# Fitting a nanobody to a ZPR1-type zinc finger protein

A surface that mixes aromatic rings with charges of both signs makes competing demands: a binder must cover the nonpolar patches without depriving the charges of water or partners. That was the problem at this site on a zinc finger ZPR1-type domain-containing protein from Thermoplasmata. All structures and binding effects described here were computed, and only experiments could confirm them.

Target sequence: MYSWRKIRKMLKDKDLDTLKGILSGKEIMVCPRCGGHLTLVYLPPRYTGYRAVYDTYLECNKCNFRIRVSSYTVYGAVRDFDEDTIEISTWSEMGSRETRRFYHVLDQALLKKLKEREDLVEFLVVNDTVLVVIG

Starting nanobody: DVQLQASGGGSVQAGGSLRLSCVASQNLSSGAPMGWYRQVPGSQRERVALIWDDRTRYAGSVEGRFTISRDNAKNSIYLQMNNLKPEDSAVYYCRAFARKSYWGQGTQVTVSS

Predicted structure:
Amino acid sequence: MYSWRKIRKMLKDKDLDTLKGILSGKEIMVCPRCGGHLTLVYLPPRYTGYRAVYDTYLECNKCNFRIRVSSYTVYGAVRDFDEDTIEISTWSEMGSRETRRFYHVLDQALLKKLKEREDLVEFLVVNDTVLVVIG
Amino acid sequence: DVQLQASGGGSVQAGGSLRLSCVASQNLSSGAPMGWYRQVPGSQRERVALIWDDRTRYAGSVEGRFTISRDNAKNSIYLQMNNLKPEDSAVYYCRAFARKSYWGQGTQVTVSS
């Protein structure tokens, strides 16, 4: 069994600089099976009933090692951000406006652009950290 | 969970009009985003129109021809589709965004040349 524990610990411990490096390609998360590089991938959505699911994995570039990552999405606009945190203006289950706060590993220039445009986009979230803007 | 029921699809000649309706099972009338997406076989769903708060946005290919509107009293959104083209043929889905994102089952629109 390949341990997801190191990645979960990194997210839990908020080692955001390392995560940022990995997702930008400046740092390498090493495949435990073959020594290749792990990358975050998410598949086109599967539609089940009234929901869409973005199956999310860490996937090796050299072998077939792959581990499922529990994820969800948040739809909203960037309200504010700093180096480590993001505030997203979104909506509650009852349709009222709310602000949700997350850690993030996103590029600052992207966040500035999204905030200035007031774009509504979908964020991929793993363990309270925004990893990717889906669109 | 929010359930969405889309309706109003059908067959029409090019240049014709259709009006799609989508009713939500819960009151989402407080400005939460709702929208219409469409899908042709072999492609991903593409956003056609979005309404939230006092704003609307449209895909470039439908701007000027399609109008999204909301009736808060009926927990519904609508898509008025005018000057329809064969390229508009697709399954149209409504979508609502709350804490989670929900999709309707879709309604087929077929435009004949």

The site consisted mainly of strands, with target Tyr75, Trp91 and Leu120 set among charged residues such as Arg51, Glu93 and Arg97. The nanobody met it with its framework and its binding loops, CDR1, CDR2 and CDR3. Each mutant was compared with its parent, the best design up to that point. Numbering runs sequentially along each chain and follows no antibody scheme.

1. In CDR2, changing aspartate 53 to alanine and arginine 57 to tyrosine gave a mutant that was inferior by the score. Binder Asp53 had formed a salt bridge with target Arg97, and binder Arg57 another with target Asp119. Neutral replacements could preserve neither, a plausible cost, although the mutant could not be placed reliably on the target.

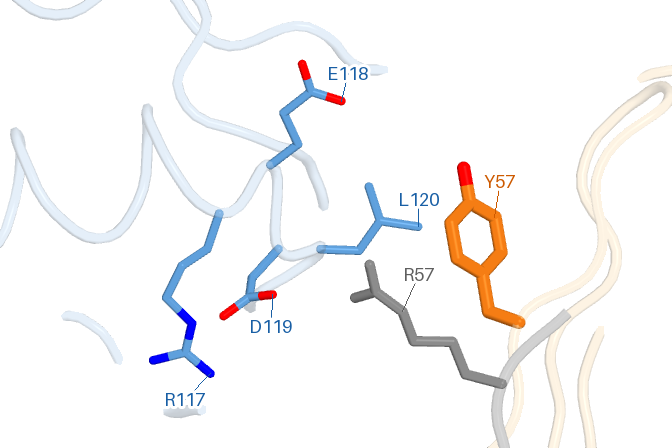
The edit of arginine 57 to tyrosine is shown with the old side chain gray, the new one orange, and target Arg117, Glu118, Asp119 and Leu120 blue. Only one of the repeated predictions is pictured each time, with dashes for its possible hydrogen bonds; some don't hold up in repeat predictions, and the text doesn't count them.

2. Proline 33 to alanine in CDR1, with alanine 98 to leucine in CDR3, proved superior by the score, and this mutant became the parent. Binder Pro33 had rested against target Tyr75, Trp91 and Leu120; alanine kept only Trp91. Binder Leu98 lay against target Glu93, as its predecessor had. Elsewhere, binder Ser29 gained a hydrogen bond to the target's Met94 backbone and contact with its Ser96, while binder Gln44 reached target Pro44. The loops may have settled better, but neither edit could be credited alone.

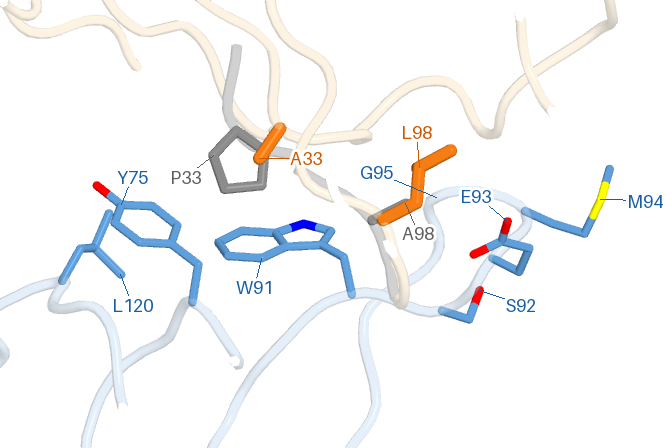
Alanine 98 to leucine and proline 33 to alanine appear with target Tyr75, Trp91, Glu93 and Leu120.

3. With leucine 98 to phenylalanine, the mutant was far inferior by the score. The ring lay against target Gly95 instead of Glu93, and binder Ser29 lost contacts along target Met94 to Ser96. The larger side chain apparently disturbed CDR1, outweighing a new backbone hydrogen bond between binder Arg99 and target Ser92.

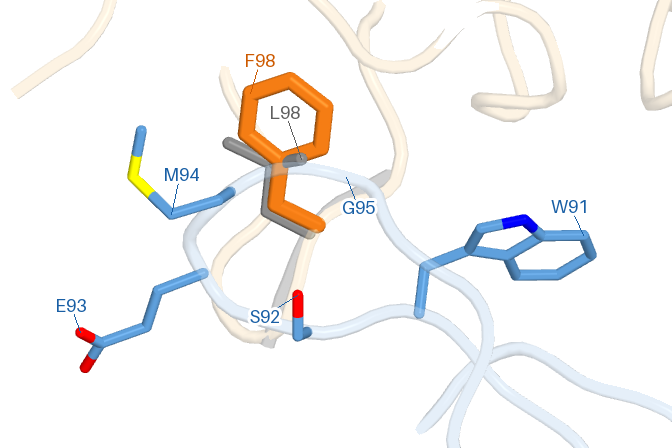
Leucine 98 to phenylalanine is drawn beside target Trp91 through Gly95.

4. The pairing of glycine 31 to asparagine in CDR1 and arginine 99 to serine in CDR3 came out inferior by the score. Binder Asn31 made a backbone hydrogen bond to target Trp91, and binder Ser99 hydrogen-bonded to target Glu93. However, the arginine's salt bridge to target Glu98 disappeared, as did some contacts of binder Ser29. Those losses may have exceeded the gains.

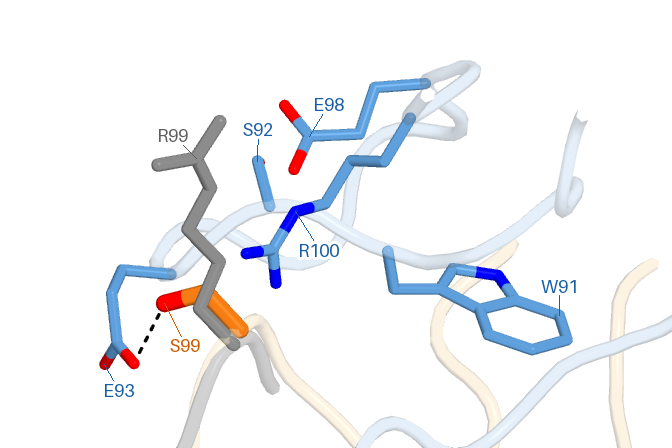
Arginine 99 to serine is shown with target Trp91, Glu93, Glu98 and Arg100.

5. Returning alanine 33 to proline, together with arginine 99 to serine, left the design far inferior by the score. No dependable binding arrangement emerged. Serine could not supply the salt bridge to target Glu98, and proline may have constrained CDR1 beside target Trp91, but their shares of the loss were unresolved.

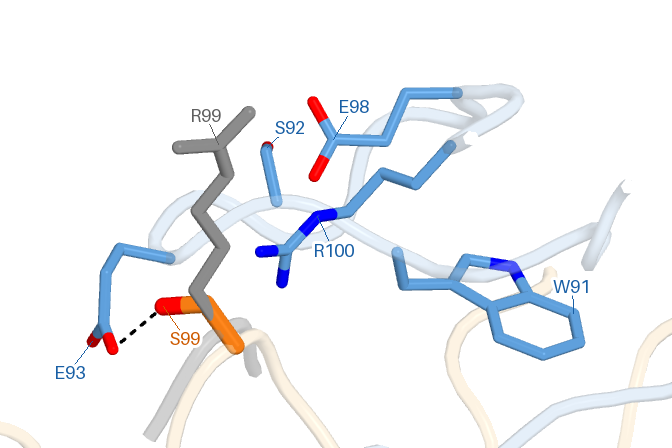
Target Trp91, Ser92, Glu93 and Glu98 accompany the edit of arginine 99 to serine.

6. A CDR3 mutant carrying lysine 100 to glutamate and serine 101 to tryptophan was far inferior by the score. In the parent, Lys100 sat near the like charge of target Arg51, and binder Ser101 only grazed target Tyr50 and Arg51. Reversing the charge could in principle have helped, while tryptophan may have been too bulky. Without a trustworthy model of the complex, the cause stayed open.

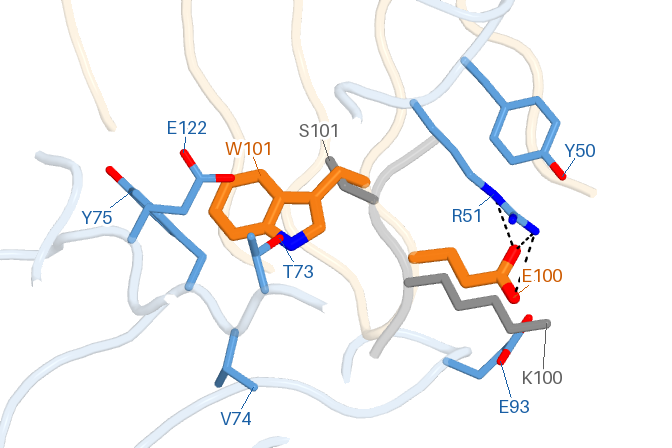
Serine 101 to tryptophan and lysine 100 to glutamate appear with target Tyr50, Arg51, Tyr75 and Glu93.

7. Leucine 98 to tryptophan and lysine 100 to arginine together were far inferior to the parent by the score. Like phenylalanine, tryptophan met target Gly95 instead of Glu93, and binder Ser29 lost its hydrogen bonding to target Met94. The repeated pattern suggested that large rings fitted poorly here. Arginine, meanwhile, kept a positive charge beside target Arg51.

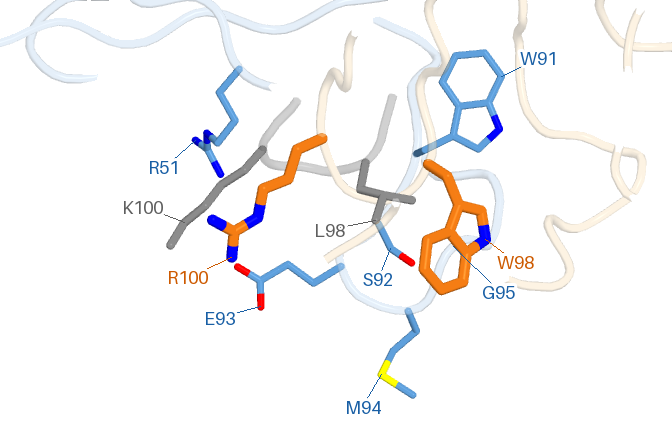
Leucine 98 to tryptophan and lysine 100 to arginine are drawn with target Arg51 and Trp91 through Gly95.

8. The single edit of lysine 100 to valine was superior by the score and was carried forward. Lysine had made a backbone hydrogen bond to target Glu93 but brought its charge close to target Arg51. Valine instead nestled against that arginine, probably relieving repulsion while offering a compact nonpolar surface. Binder Arg99 also exchanged its packing against target Ser92 for a backbone hydrogen bond.

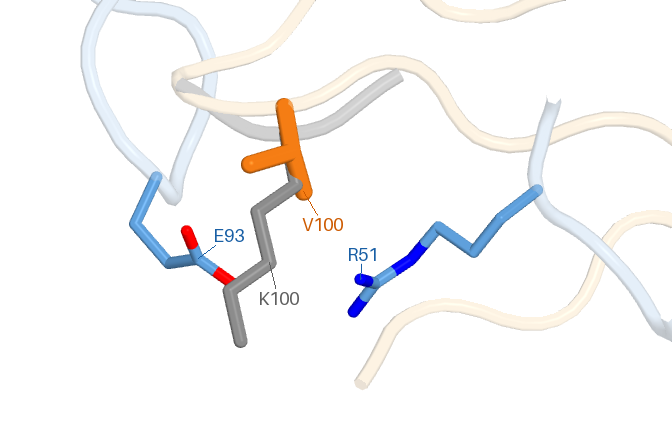
Lysine 100 to valine is shown with target Arg51 and Glu93.

9. Changing leucine 98 to asparagine made the mutant far inferior by the score. Asparagine still touched target Glu93 and added a hydrogen bond to its backbone. Yet binder Ser29 traded its hydrogen bonds with target Met94 and Ser96 for one with Gly95, and new contacts with target Leu120 did not compensate. Leucine's nonpolar shape may have helped seat the neighbouring loop.

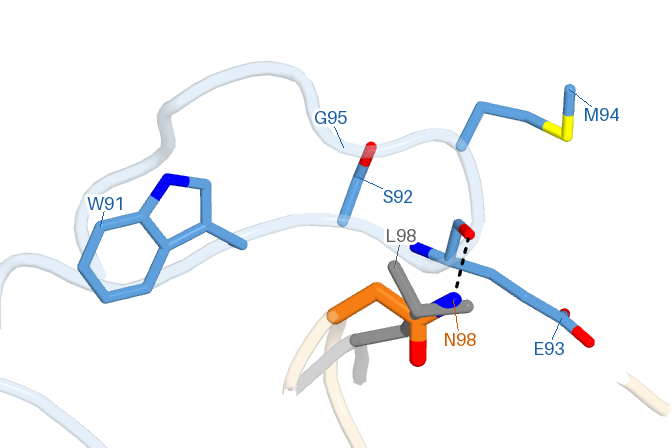
Leucine 98 to asparagine appears alongside target Trp91 through Gly95.

10. Tryptophan 52 to asparagine in CDR2, combined with tyrosine 102 to glutamine in CDR3, was far inferior by the score. Binder Trp52 had covered target Trp91 and Leu120, while binder Tyr102 had leaned on target Arg51 and hydrogen-bonded to Glu93. The smaller replacements scarcely reached the target, and CDR2's salt bridges to target Arg97 and Glu118 vanished. Lost aromatic packing was a likely cause.

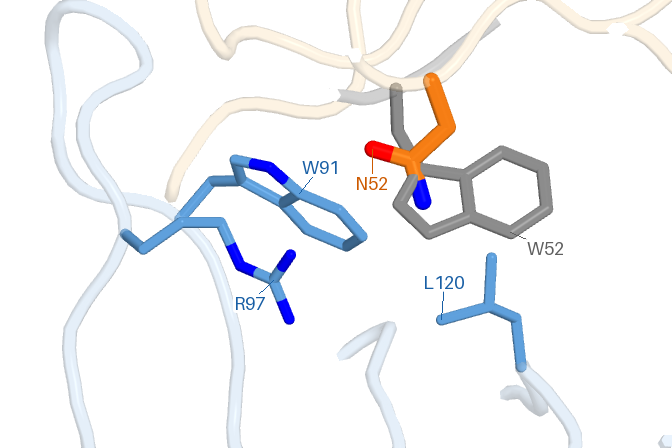
Tryptophan 52 to asparagine is drawn with target Trp91, Arg97 and Leu120.

11. In CDR1, asparagine 27 to arginine left the score essentially unchanged, so the parent stayed. Both side chains merely brushed target Met94, consistent with a peripheral position, although binder Ser29 lost some hydrogen bonding.

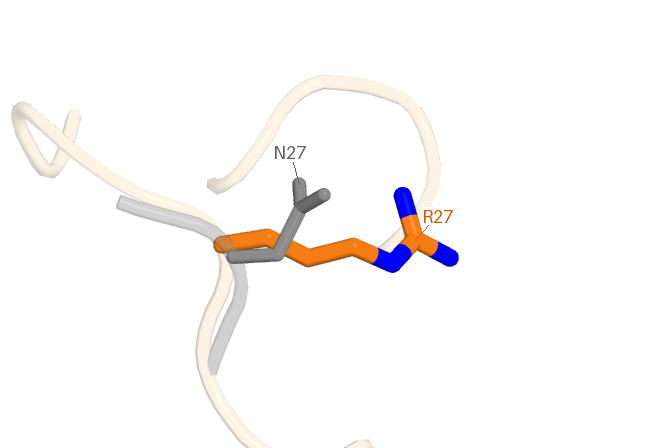
Asparagine 27 to arginine is shown with no target residue near enough to draw.

12. A mutant with leucine 28 to tyrosine in CDR1 and arginine 57 to lysine in CDR2 was about level with the parent by the score and was not kept. Either residue at binder position 28 only skimmed target Met94, and lysine lost the arginine's marginal contact with target Leu120. Little seemed to depend on these side chains.

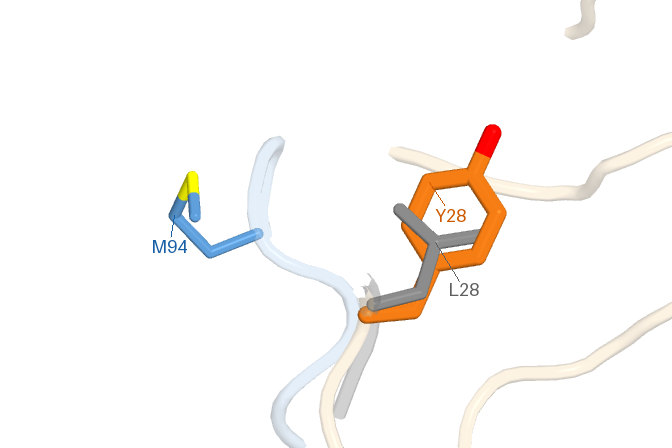
Leucine 28 to tyrosine appears beside target Met94.

13. Arginine 55 to lysine in CDR2 and tyrosine 102 to alanine made little difference to the score, and the parent remained. The first removed a salt bridge to target Glu118, the second contacts with target Arg51 and Glu93. New contacts from binder Val2 to target Met94 and binder Gln105 to target Gly49 may have compensated. This tolerance pointed to binder Trp52 as the likelier source of the loss in mutant 10.

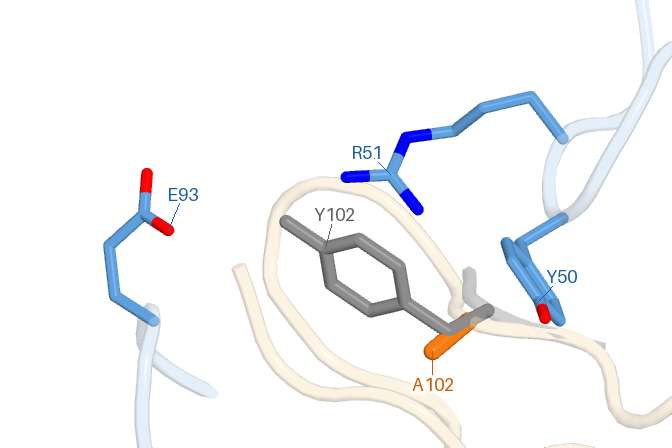
Tyrosine 102 to alanine is shown with target Tyr50, Arg51 and Glu93.

14. When leucine 50 to phenylalanine in CDR2 accompanied leucine 98 to asparagine, the result was far inferior by the score. Binder Leu50 had lightly touched target Tyr75 and Leu120, and binder Leu98 had rested on target Glu93; the new contacts could not be established. Asparagine had already been costly alone, so phenylalanine's effect remained unknown.

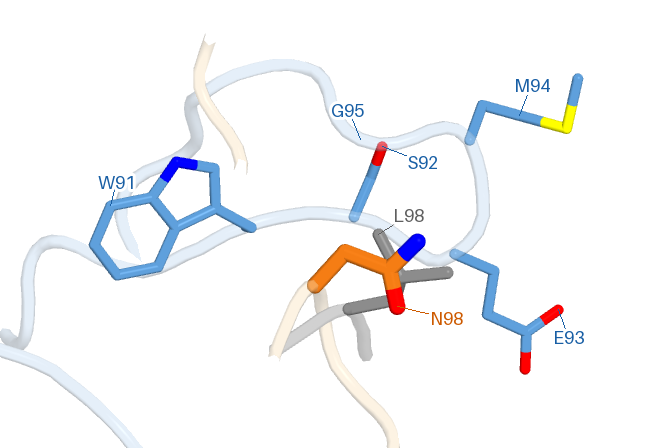
Target Trp91 through Gly95 are drawn around the edit of leucine 98 to asparagine.

15. Leucine 28 to valine with tryptophan 52 to arginine yielded a far inferior mutant by the score. Its placement on the target was uncertain. Because binder position 28 had tolerated tyrosine, suspicion fell on replacing the ring over target Trp91 and Leu120 with a positive charge near target Arg97.

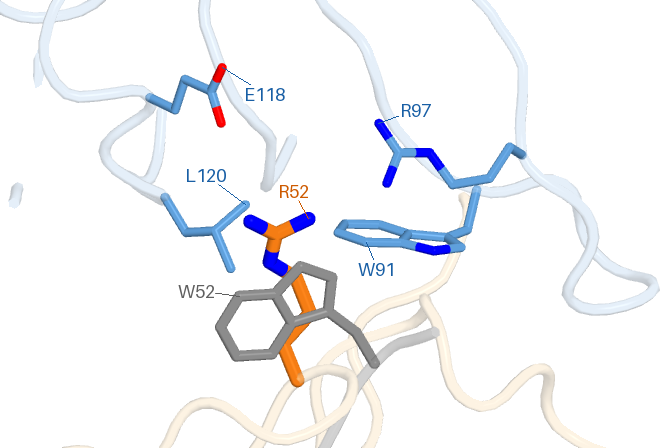
Tryptophan 52 to arginine appears with target Trp91, Arg97, Glu118 and Leu120.

16. Glycine 31 to asparagine, joined by phenylalanine 97 to tyrosine in CDR3, was superior by the score, and both edits were kept. Binder Asn31 preserved glycine's backbone hydrogen bond to target Trp91, and binder Tyr97 stayed against target Tyr75. Binder Ala32 gained a backbone hydrogen bond with target Gly95, while binder Ser29 lost some of its own hydrogen bonding. These exchanges did not clearly explain the gain or assign it to either edit.

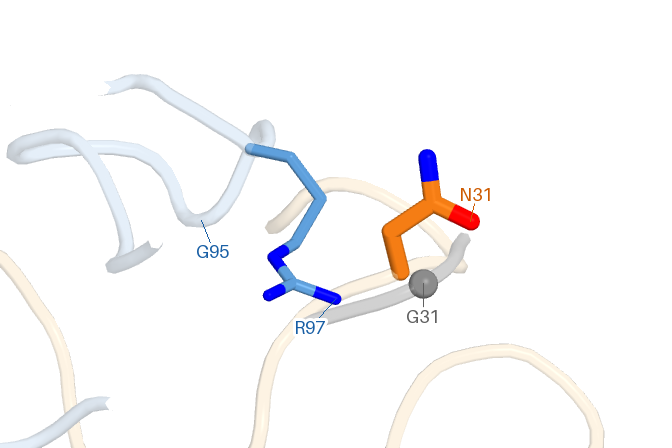
Glycine 31 to asparagine is shown with target Gly95 and Arg97.

Mutant 16 was the best overall, far superior to the start by the score, with moderate confidence in its predicted interface. It carried glycine 31 to asparagine, proline 33 to alanine, phenylalanine 97 to tyrosine, alanine 98 to leucine and lysine 100 to valine.

Final nanobody: DVQLQASGGGSVQAGGSLRLSCVASQNLSSNAAMGWYRQVPGSQRERVALIWDDRTRYAGSVEGRFTISRDNAKNSIYLQMNNLKPEDSAVYYCRAYLRVSYWGQGTQVTVSS

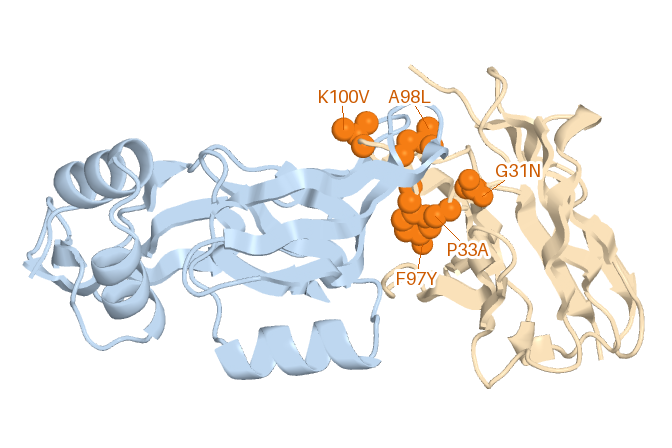
The final complex is shown with the target pale blue, the binder pale orange, and side chains that differ from the start as orange spheres.

The predictions favored a binder that covered the target's nonpolar patch, with binder Trp52 over target Trp91 and Leu120, a small Ala33 against target Trp91, and an aromatic residue at 97 against target Tyr75. They favored leucine at binder position 98, neutral valine at 100 beside target Arg51, and CDR1 backbone hydrogen bonds to target Trp91, Met94 and Gly95. The best design retained salt bridges from binder Asp53, Arg95 and Arg99 to target Arg97, Glu122 and Glu98, respectively, and framework Trp103 against target Tyr47, Tyr50 and Arg51, though none of these was tested alone.

Binder positions 27, 28, 55 and 102 appeared more forgiving. The predictions argued against large rings or asparagine at binder position 98, against a positive charge at 100 and, on the evidence of paired edits, against giving up the tryptophan at 52 or the arginine at 99.